Q: A tyrosine on a helix, surrounded by charged side chains, marks this site on Ferrovum's CRISPR-associated endoribonuclease Cas2. The binder is an antibody Fv.

Target: MRLWMICYDITDDHARREMEKLLYGFGEKVNFTVFECTLQARQFDALWQRMVALINEGSDSLRAYPLCTWCEERVAFEGRGRRPGLPIDWII

Starting design: VH: QVQLQESGPGLVAPSQSLSITCTVSGFSLTSYPVNWVRQPPGKGLEWLGMIFDDGYIDYNSALKSRLSISKDNSKSQVFLKMNSLHTDDTARYYCARLGIGAFGYWGQGTTLTVSS VL: DIVLTQSPASLSASVGETVTITCRASGNILGLLAWYQQKQGKSPQLLVYSASNLADGVPSRFSGSGSGTQYSLKINSLQPEDFGSYYCQHDLDSPSTFGGGTKLEIK

Structure prediction before any mutation:
């Protein structure tokens, strides 16, 4: 299991909403177009293929950053978000 | 504690409109999407639509022409409106909060009967 | 639309038995399958999300498994309070869909 920060910039409204709904299946929305997802490597590979299918390479961007345990513990946040790695019952 | 509660008219004649209110507490509607689901008597569950944290709505395409979902964040209320009711719309209507790929919190549901 | 085919539609079993309910998806849902228990007259309650994760407060005798298009819910050592209906659900694509349900009756 690894925490991933996933962010995207998608111009097509329909594709952007499909991406958002897809990512709600795997993680928590922490900002507009930014999700934090805790994934096994095989889950990430499958998710990535699905996400790539939603973007237009000419106009869109998609990034995913894996966070190690050291990094995860040091995430700074302010406002309405929660610390990454909170108990799953807070997300459901 | 996270809670959702539906309230609606109970009995409505065919061709009229339905309006159901989901009142939520223990979380902000600006932080979590809310879904609408219905269940006809003795039958399974049917997803109706979802309102996102920012107010965008994803409707079940089969019902989209008759369905309207909205919310008032300051009142902690989500609204479901359905026009041109049929007897087939008789069901228990639920609102539910989306978590990670699942609906972790459900209201008690409110029953709608469409009868002439 | 992704169709979830749930089997069996009904099941009778004795206290202490182990039962398995299956859910088959018409397309790959990437492990994004939830299981719900619904007792008569009540709203559904989440048992399992993401195929295999138990919701908080769910007894460890419940377990979910599967990937791709094939999923199952297993209930070890059935208890009297486990009777009711069980539904699988996916929320990968629009529309979200539910399985047809399994009615579990305790002998």
């Amino acid at each position: 299991m690894r925490l991933w920060m996933i962010c995207y910039d998608i111009t097509d409204d329909h594709a952007r909403r499909e991406m958002e709904k897809l990512l709600y299946g795997f993680g928590e929305k922490v900002n507009f177009t930014v999700f934090e997802c805790t994934l096994q490597a095989r889950q990430f590979d499958a998710l990535w293929q699905r996400m790539v299918a939603l973007i237009n390479e000419g106009s869109d961007s998609l990034r995913a950053y894996p966070l190690c345990t050291w990094c995860e513990e040091r995430v700074a946040f302010e406002g309405r978000g929660r610390r990454p790695g909170l108990p799953i019952d807070w997300i459901i | 504690q996270v809670q959702l509660q539906e309230s609606g008219p109970g009995l409505v004649a065919p061709s009229q409109s339905l309006s159901i209110t989901c009142t939520v507490s223990g979380f902000s509607l600006t932080s979590y999407p809310v879904n609408w689901v219905r269940q006809p008597p003795g039958k399974g569950l049917e997803w109706l639509g979802m309102i996102f944290d920012d107010g965008y709505i994803d409707y079940n395409s089969a019902l989209k022409s008759r369905l309207s979902i909205s919310k008032d964040n300051s009142k902690s209320q989500v609204f479901l409106k359905m026009n041109s009711l049929h007897t087939d719309d008789t069901a228990r209507y639920y609102c539910a909060r989306l978590g990670i790929g699942a609906f972790g919190y459900w209201g008690q549901g409110t029953t709608l009967t469409v009868s002439s | 639309d992704i169709v979830l085919t749930q089997s069996p539609a009904s099941l009778s079993a004795s206290v202490g038995e182990t039962v398995t309910i299956t859910c088959r998806a018409s397309g790959n849902i990437l492990g994004l399958l939830a299981w719900y228990q619904q007792k008569q007259g009540k709203s559904p309650q989440l048992l399992v999300y993401s195929a295999s994760n138990l919701a908080d407060g769910v007894p460890s005798r419940f377990s979910g498994s599967g990937s791709g298009t094939q999923y199952s819910l297993k209930i070890n050592s059935l208890q009297p309070e486990d009777f009711g209906s069980y539904y699988c659900q996916h929320d990968l694509d629009s529309p979200s869909t539910f399985g047809g349900g399994t009615k579990l009756e305790i002998k």

How should I read the trials?

A: Every structure and binding effect here is computed, not measured. H: and L: mark the heavy and light chains, numbered sequentially rather than by an antibody scheme; unprefixed residues are the target's. Each trial is compared with the parent, the best design so far.

Q: The first trial is H:S31N, in CDR-H1, where the serine hydrogen-bonds to Arg80. What happens?

A: Predicted affinity is essentially unchanged, so the parent stays. Asparagine keeps the bond and rests against Arg80, suggesting either small polar residue serves.

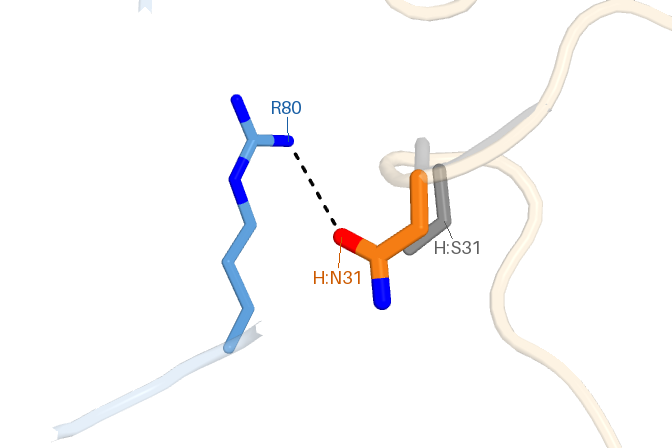
H:S31N beside Arg80, with the old side chain gray, the new one orange and target residues blue. In every panel, a dashed line is a polar contact in that particular model; the description keeps to bonds found in a majority of the models.

Q: H:D54S/H:D58N replaces CDR-H2 aspartates that form salt bridges with Arg17 and Lys21, respectively. The result?

A: The pair is predicted to diminish binding sharply, and no reliable complex emerges. Losing two negative charges opposite basic helix residues is the likely cause.

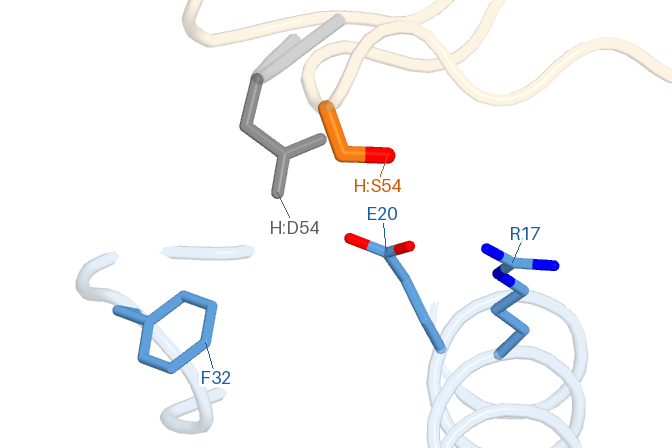
H:D54S with Arg17, Glu20 and Phe32.

Q: What about H:L98Y/H:G104D in CDR-H3? The leucine lies against Tyr24, and the glycine grazes Ile92.

A: Predicted affinity is far lower, with the antibody's placement uncertain. Either larger side chain could crowd the loop.

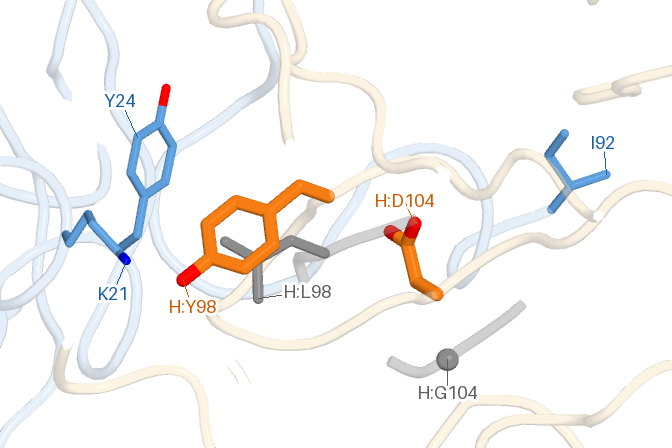
H:L98Y/H:G104D with Lys21, Tyr24 and Ile92.

Q: And H:Y56F/H:D58E? The CDR-H2 tyrosine leans on Arg17, while the aspartate pairs with Lys21.

A: Conservative as they look, they are predicted to diminish binding greatly. No dependable structure shows whether the missing hydroxyl or the longer acid is responsible.

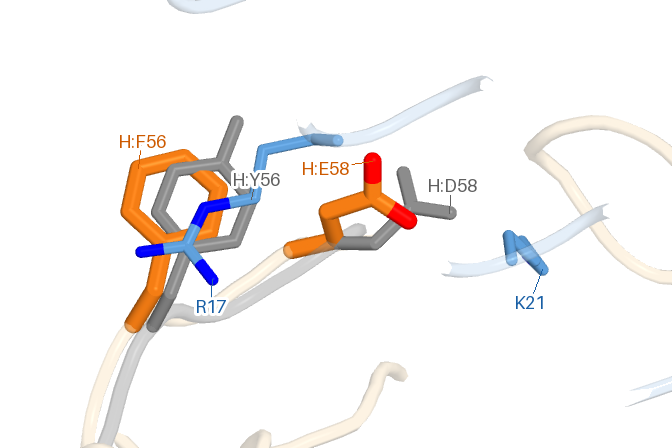
H:Y56F/H:D58E with Arg17 and Lys21.

Q: L:L30M changes a CDR-L1 leucine touching Phe26 and Arg50. How does it fare?

A: It is predicted to boost binding and becomes the parent. Methionine keeps both contacts and adds Ala46 and Leu47. Its longer, flexible chain probably reaches further into this hydrophobic patch.

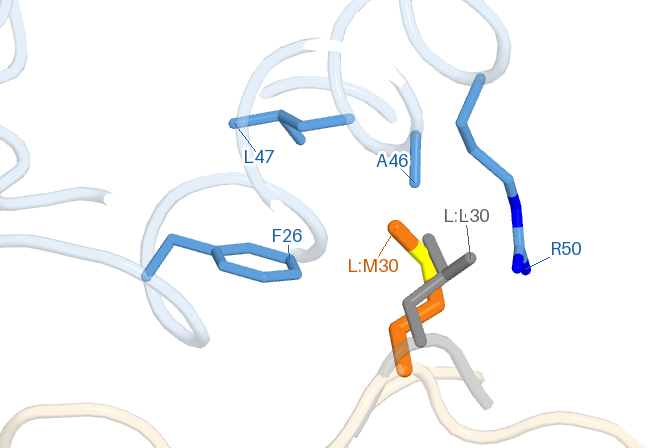
L:L30M with Phe26, Ala46, Leu47 and Arg50.

Q: Next is H:G101Y/L:D56P. The CDR-H3 glycine makes a backbone hydrogen bond with Tyr24; the CDR-L2 aspartate sits near the like-charged Asp89.

A: Predicted affinity is much lower, and the binding geometry is unresolved. A ring may not fit where backbones meet, though the proline could also be responsible.

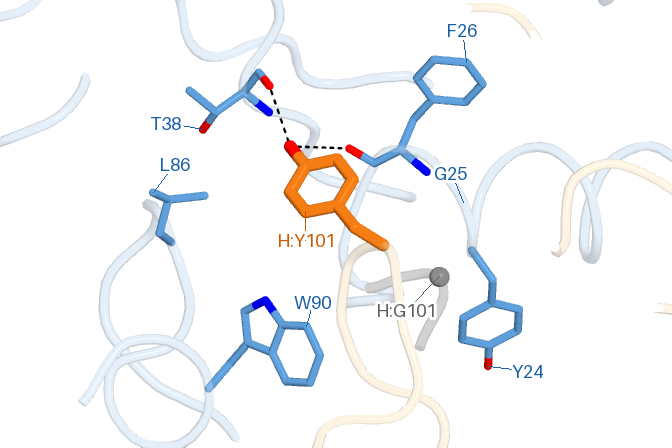
H:G101Y with Tyr24, Gly25, Phe26, Thr38, Leu86 and Trp90.

Q: H:D58W/L:L92W replaces the Lys21 partner and a CDR-L3 leucine touching Arg50. What follows?

A: Predicted affinity is far lower. H:Trp58 touches Arg17, Glu18 and Lys21, while L:Trp92 touches Leu22, Phe26 and Ala46 and hydrogen-bonds to Arg50. But the salt bridge goes, and L:Met30 loses Phe26 and Leu47. The added bulk seems to displace more useful interactions.

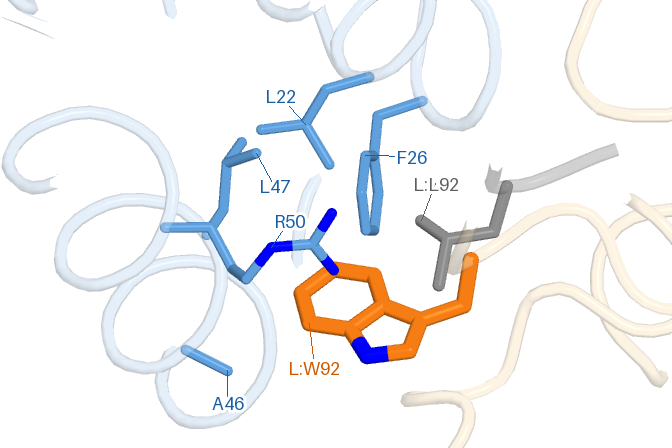
L:L92W with Leu22, Phe26, Ala46, Leu47 and Arg50.

Q: What does H:Y56V do to the position beside Arg17?

A: It is predicted to diminish binding severely. Valine still touches Arg17, and H:Phe52 gains Lys21, so the contacts alone don't explain this. Perhaps arginine needs a broad aromatic face.

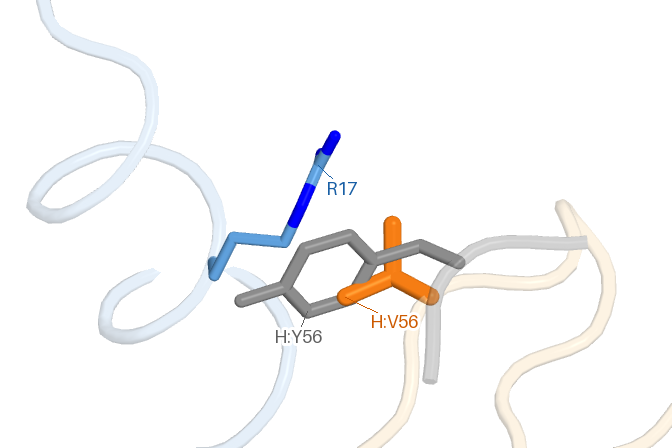
H:Y56V with Arg17.

Q: Consider H:D53N/H:Y105F. The CDR-H2 aspartate pairs with Lys29 but lies near Glu20; the CDR-H3 tyrosine bonds to Asp89's backbone and touches Ile91.

A: Predicted affinity is lower. H:Asn53 hydrogen-bonds to Tyr24, and H:Phe105 meets Ile92. Easing repulsion from Glu20 apparently fails to repay the lost salt bridge and hydroxyl bond.

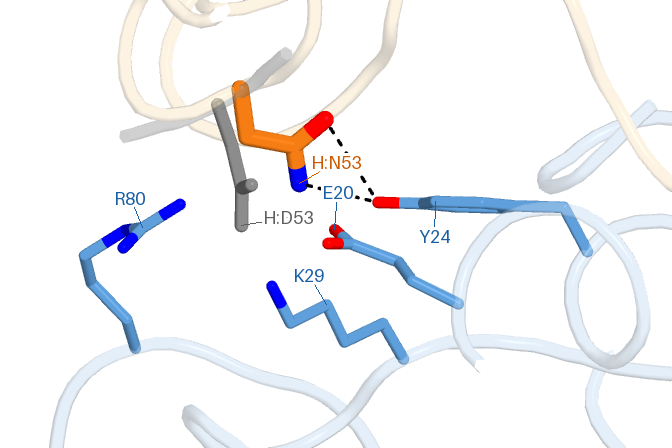
H:D53N with Glu20, Tyr24, Lys29 and Arg80.

Q: How about H:G99F/L:D91N? The CDR-H3 glycine brushes Tyr24, and the CDR-L3 aspartate forms a salt bridge with Lys21.

A: Together they are predicted to boost binding, and both carry forward. H:Phe99 reaches Glu28 and Pro87, while L:Asn91 only skims Gly25. H:Phe52 and H:Asp58 now nestle against Lys21, which may offset the lost bridge. Neither mutation can be credited alone.

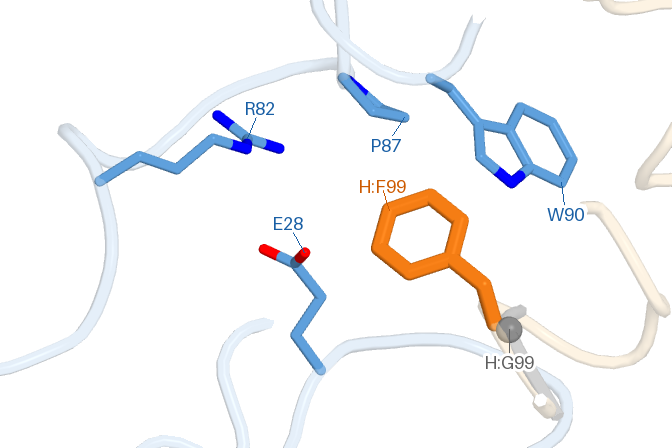
H:G99F with Glu28, Arg82, Pro87 and Trp90.

Q: In H:Y32W/H:D58G, the CDR-H1 tyrosine has no lasting target contact, and the aspartate holds Lys21. The outcome?

A: Predicted affinity is lower. H:Trp32 meets Asp89, but H:Gly58 offers Lys21 nothing, and H:Ile100 loses Glu28. The missing salt bridge is a plausible cause.

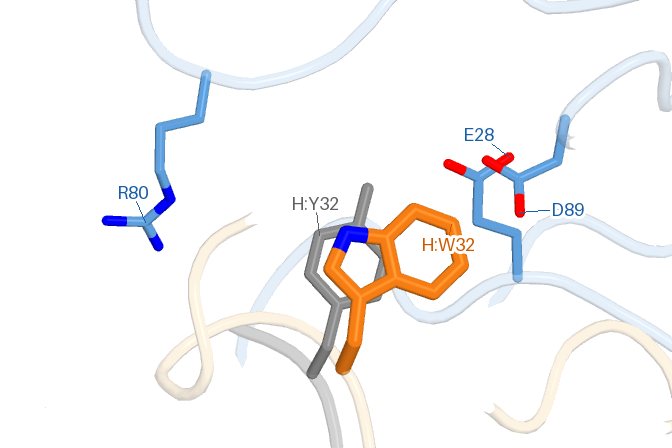
H:Y32W with Glu28, Arg80 and Asp89.

Q: H:Y56E/H:A102P changes the ring against Arg17 and a CDR-H3 alanine with no persistent contact. What then?

A: This is predicted to diminish binding drastically, leaving no trustworthy arrangement. An acid may be a poor substitute for the ring even beside arginine, or proline may distort the loop.

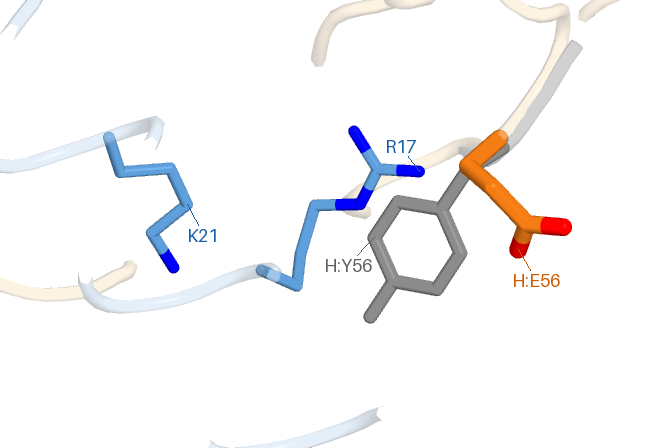
H:Y56E with Arg17 and Lys21.

Q: H:F99E swaps out the phenylalanine touching Glu28 and Pro87. Does that matter?

A: Predicted affinity is about the same, and the parent stays. Glutamate makes no stable contact, so the ring's contacts seem to contribute little.

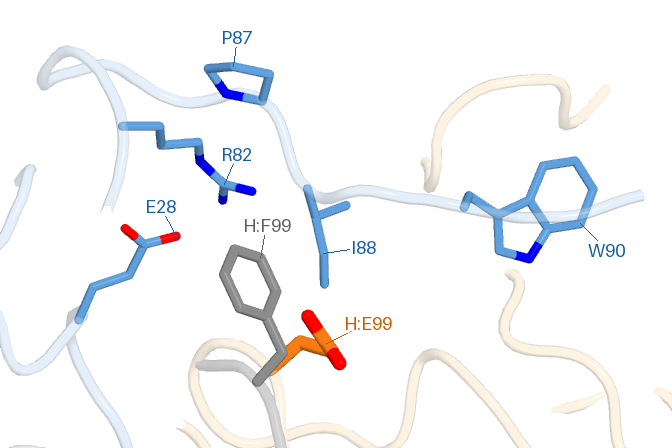
H:F99E with Glu28, Arg82, Pro87, Ile88 and Trp90.

Q: And H:Y56K, putting lysine where tyrosine meets Arg17?

A: It is predicted to diminish binding. Lysine pairs with Asp13 but approaches the positive Arg16, while H:Asp58 loses its snug fit against Lys21 and H:Ile100 loses Glu28. As with valine, the ring appears to be missed.

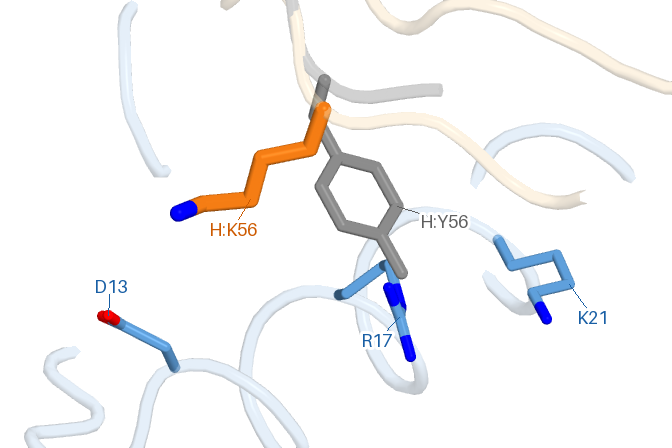
H:Y56K with Asp13, Arg17 and Lys21.

Q: H:L98T/L:N91Q alters the leucine on Tyr24 and the asparagine skimming Gly25. With what effect?

A: Predicted affinity holds level, so neither is kept. H:Thr98 loses Tyr24, but L:Gln91 bonds to Gly25's backbone, and L:Met30 gains a backbone hydrogen bond with Gln43. Gains and losses may cancel.

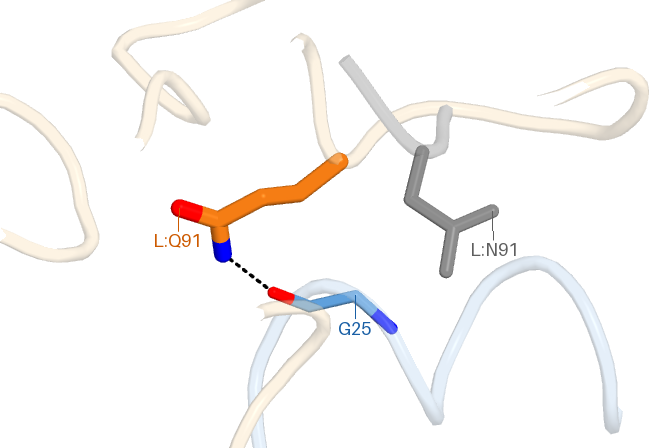
L:N91Q with Gly25.

Q: What of H:I100H/L:L32V? The CDR-H3 isoleucine covers Phe26, Gly27 and Glu28; the CDR-L1 leucine touches Gly25 and Phe26.

A: Predicted affinity is higher, making this the parent. The antibody shifts: H:His100 makes a backbone hydrogen bond with Glu28 and touches Pro84, while L:Val32 keeps the leucine's contacts. L:Met30 bonds to Gln43 and L:Leu92 gains Phe26, though H:Phe99 loses Pro87 and H:Gly101 loses its Tyr24 bond. The new seating probably helps, but the mutations' shares are unknown.

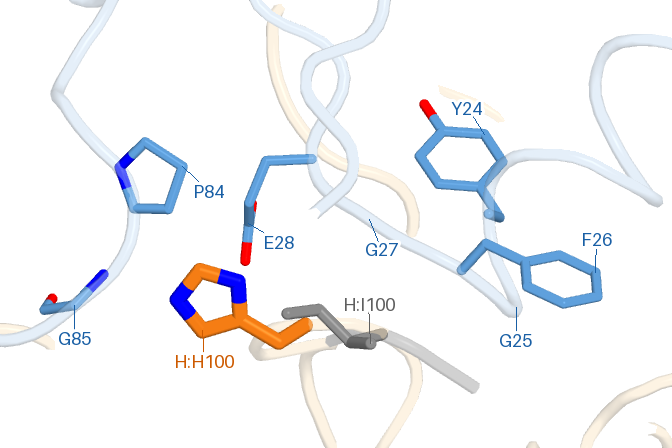
H:I100H with Tyr24, Gly25, Phe26, Gly27, Glu28, Pro84 and Gly85.

Q: H:F99D replaces a ring that now only grazes Glu28. How does that go?

A: Predicted affinity is lower. Aspartate pairs with Arg82 but sits near Glu28. The complex shifts, and H:His100 trades its Glu28 bond for one with Gly27. Since glutamate was tolerated in the earlier parent, the cause may be this acid's placement rather than charge alone.

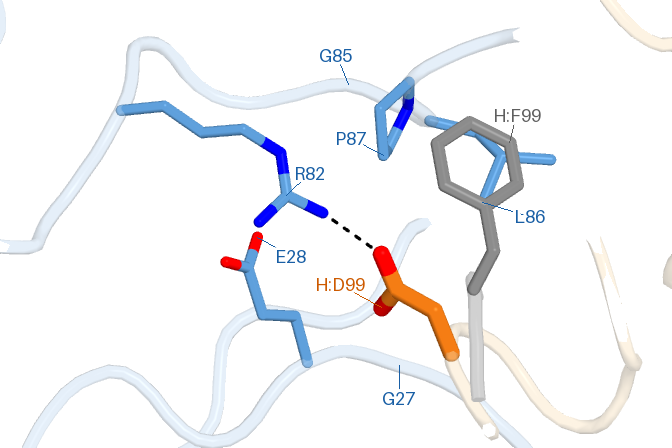
H:F99D with Gly27, Glu28, Arg82, Gly85, Leu86 and Pro87.

Q: Which design is best overall?

A: The one carrying L:L30M, H:G99F/L:D91N and H:I100H/L:L32V. Its predicted affinity is far higher than the starting design's, and its interface is modelled with confidence.

Final design: VH: QVQLQESGPGLVAPSQSLSITCTVSGFSLTSYPVNWVRQPPGKGLEWLGMIFDDGYIDYNSALKSRLSISKDNSKSQVFLKMNSLHTDDTARYYCARLFHGAFGYWGQGTTLTVSS VL: DIVLTQSPASLSASVGETVTITCRASGNIMGVLAWYQQKQGKSPQLLVYSASNLADGVPSRFSGSGSGTQYSLKINSLQPEDFGSYYCQHNLDSPSTFGGGTKLEIK

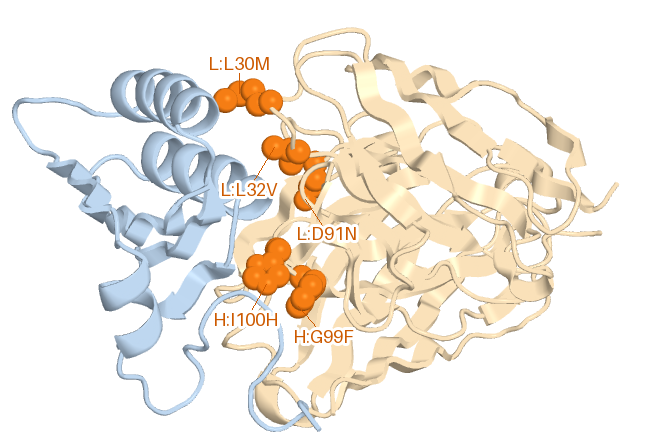
The final complex, with the target pale blue, the binder pale orange and side chains differing from the start as orange spheres.

Q: What does this target want from a binder?

A: The predictions favor an acidic, aromatic CDR-H2: H:Asp53, H:Asp54 and H:Asp58 facing Lys29, Arg17 and Lys21, with H:Phe52 and H:Tyr56 against the helix. The evidence for the tyrosine is direct, whereas the aspartates only changed alongside other residues.

Around Tyr24 they favor the nonpolar H:Pro33 and H:Leu98. The Phe26 patch suits a long, flexible hydrophobic residue, L:Met30, supported by L:Val32 and L:Leu92, with L:Asp93 pairing with Arg50. H:His100 fits by Glu28, and a small polar residue at H:31 serves Arg80.

They argue against removing CDR-H2's charges or H:Tyr56, and against aspartate at H:99. Bulky rings at H:58, H:98, H:101 or L:92 also look risky, although each appears only in a paired mutation.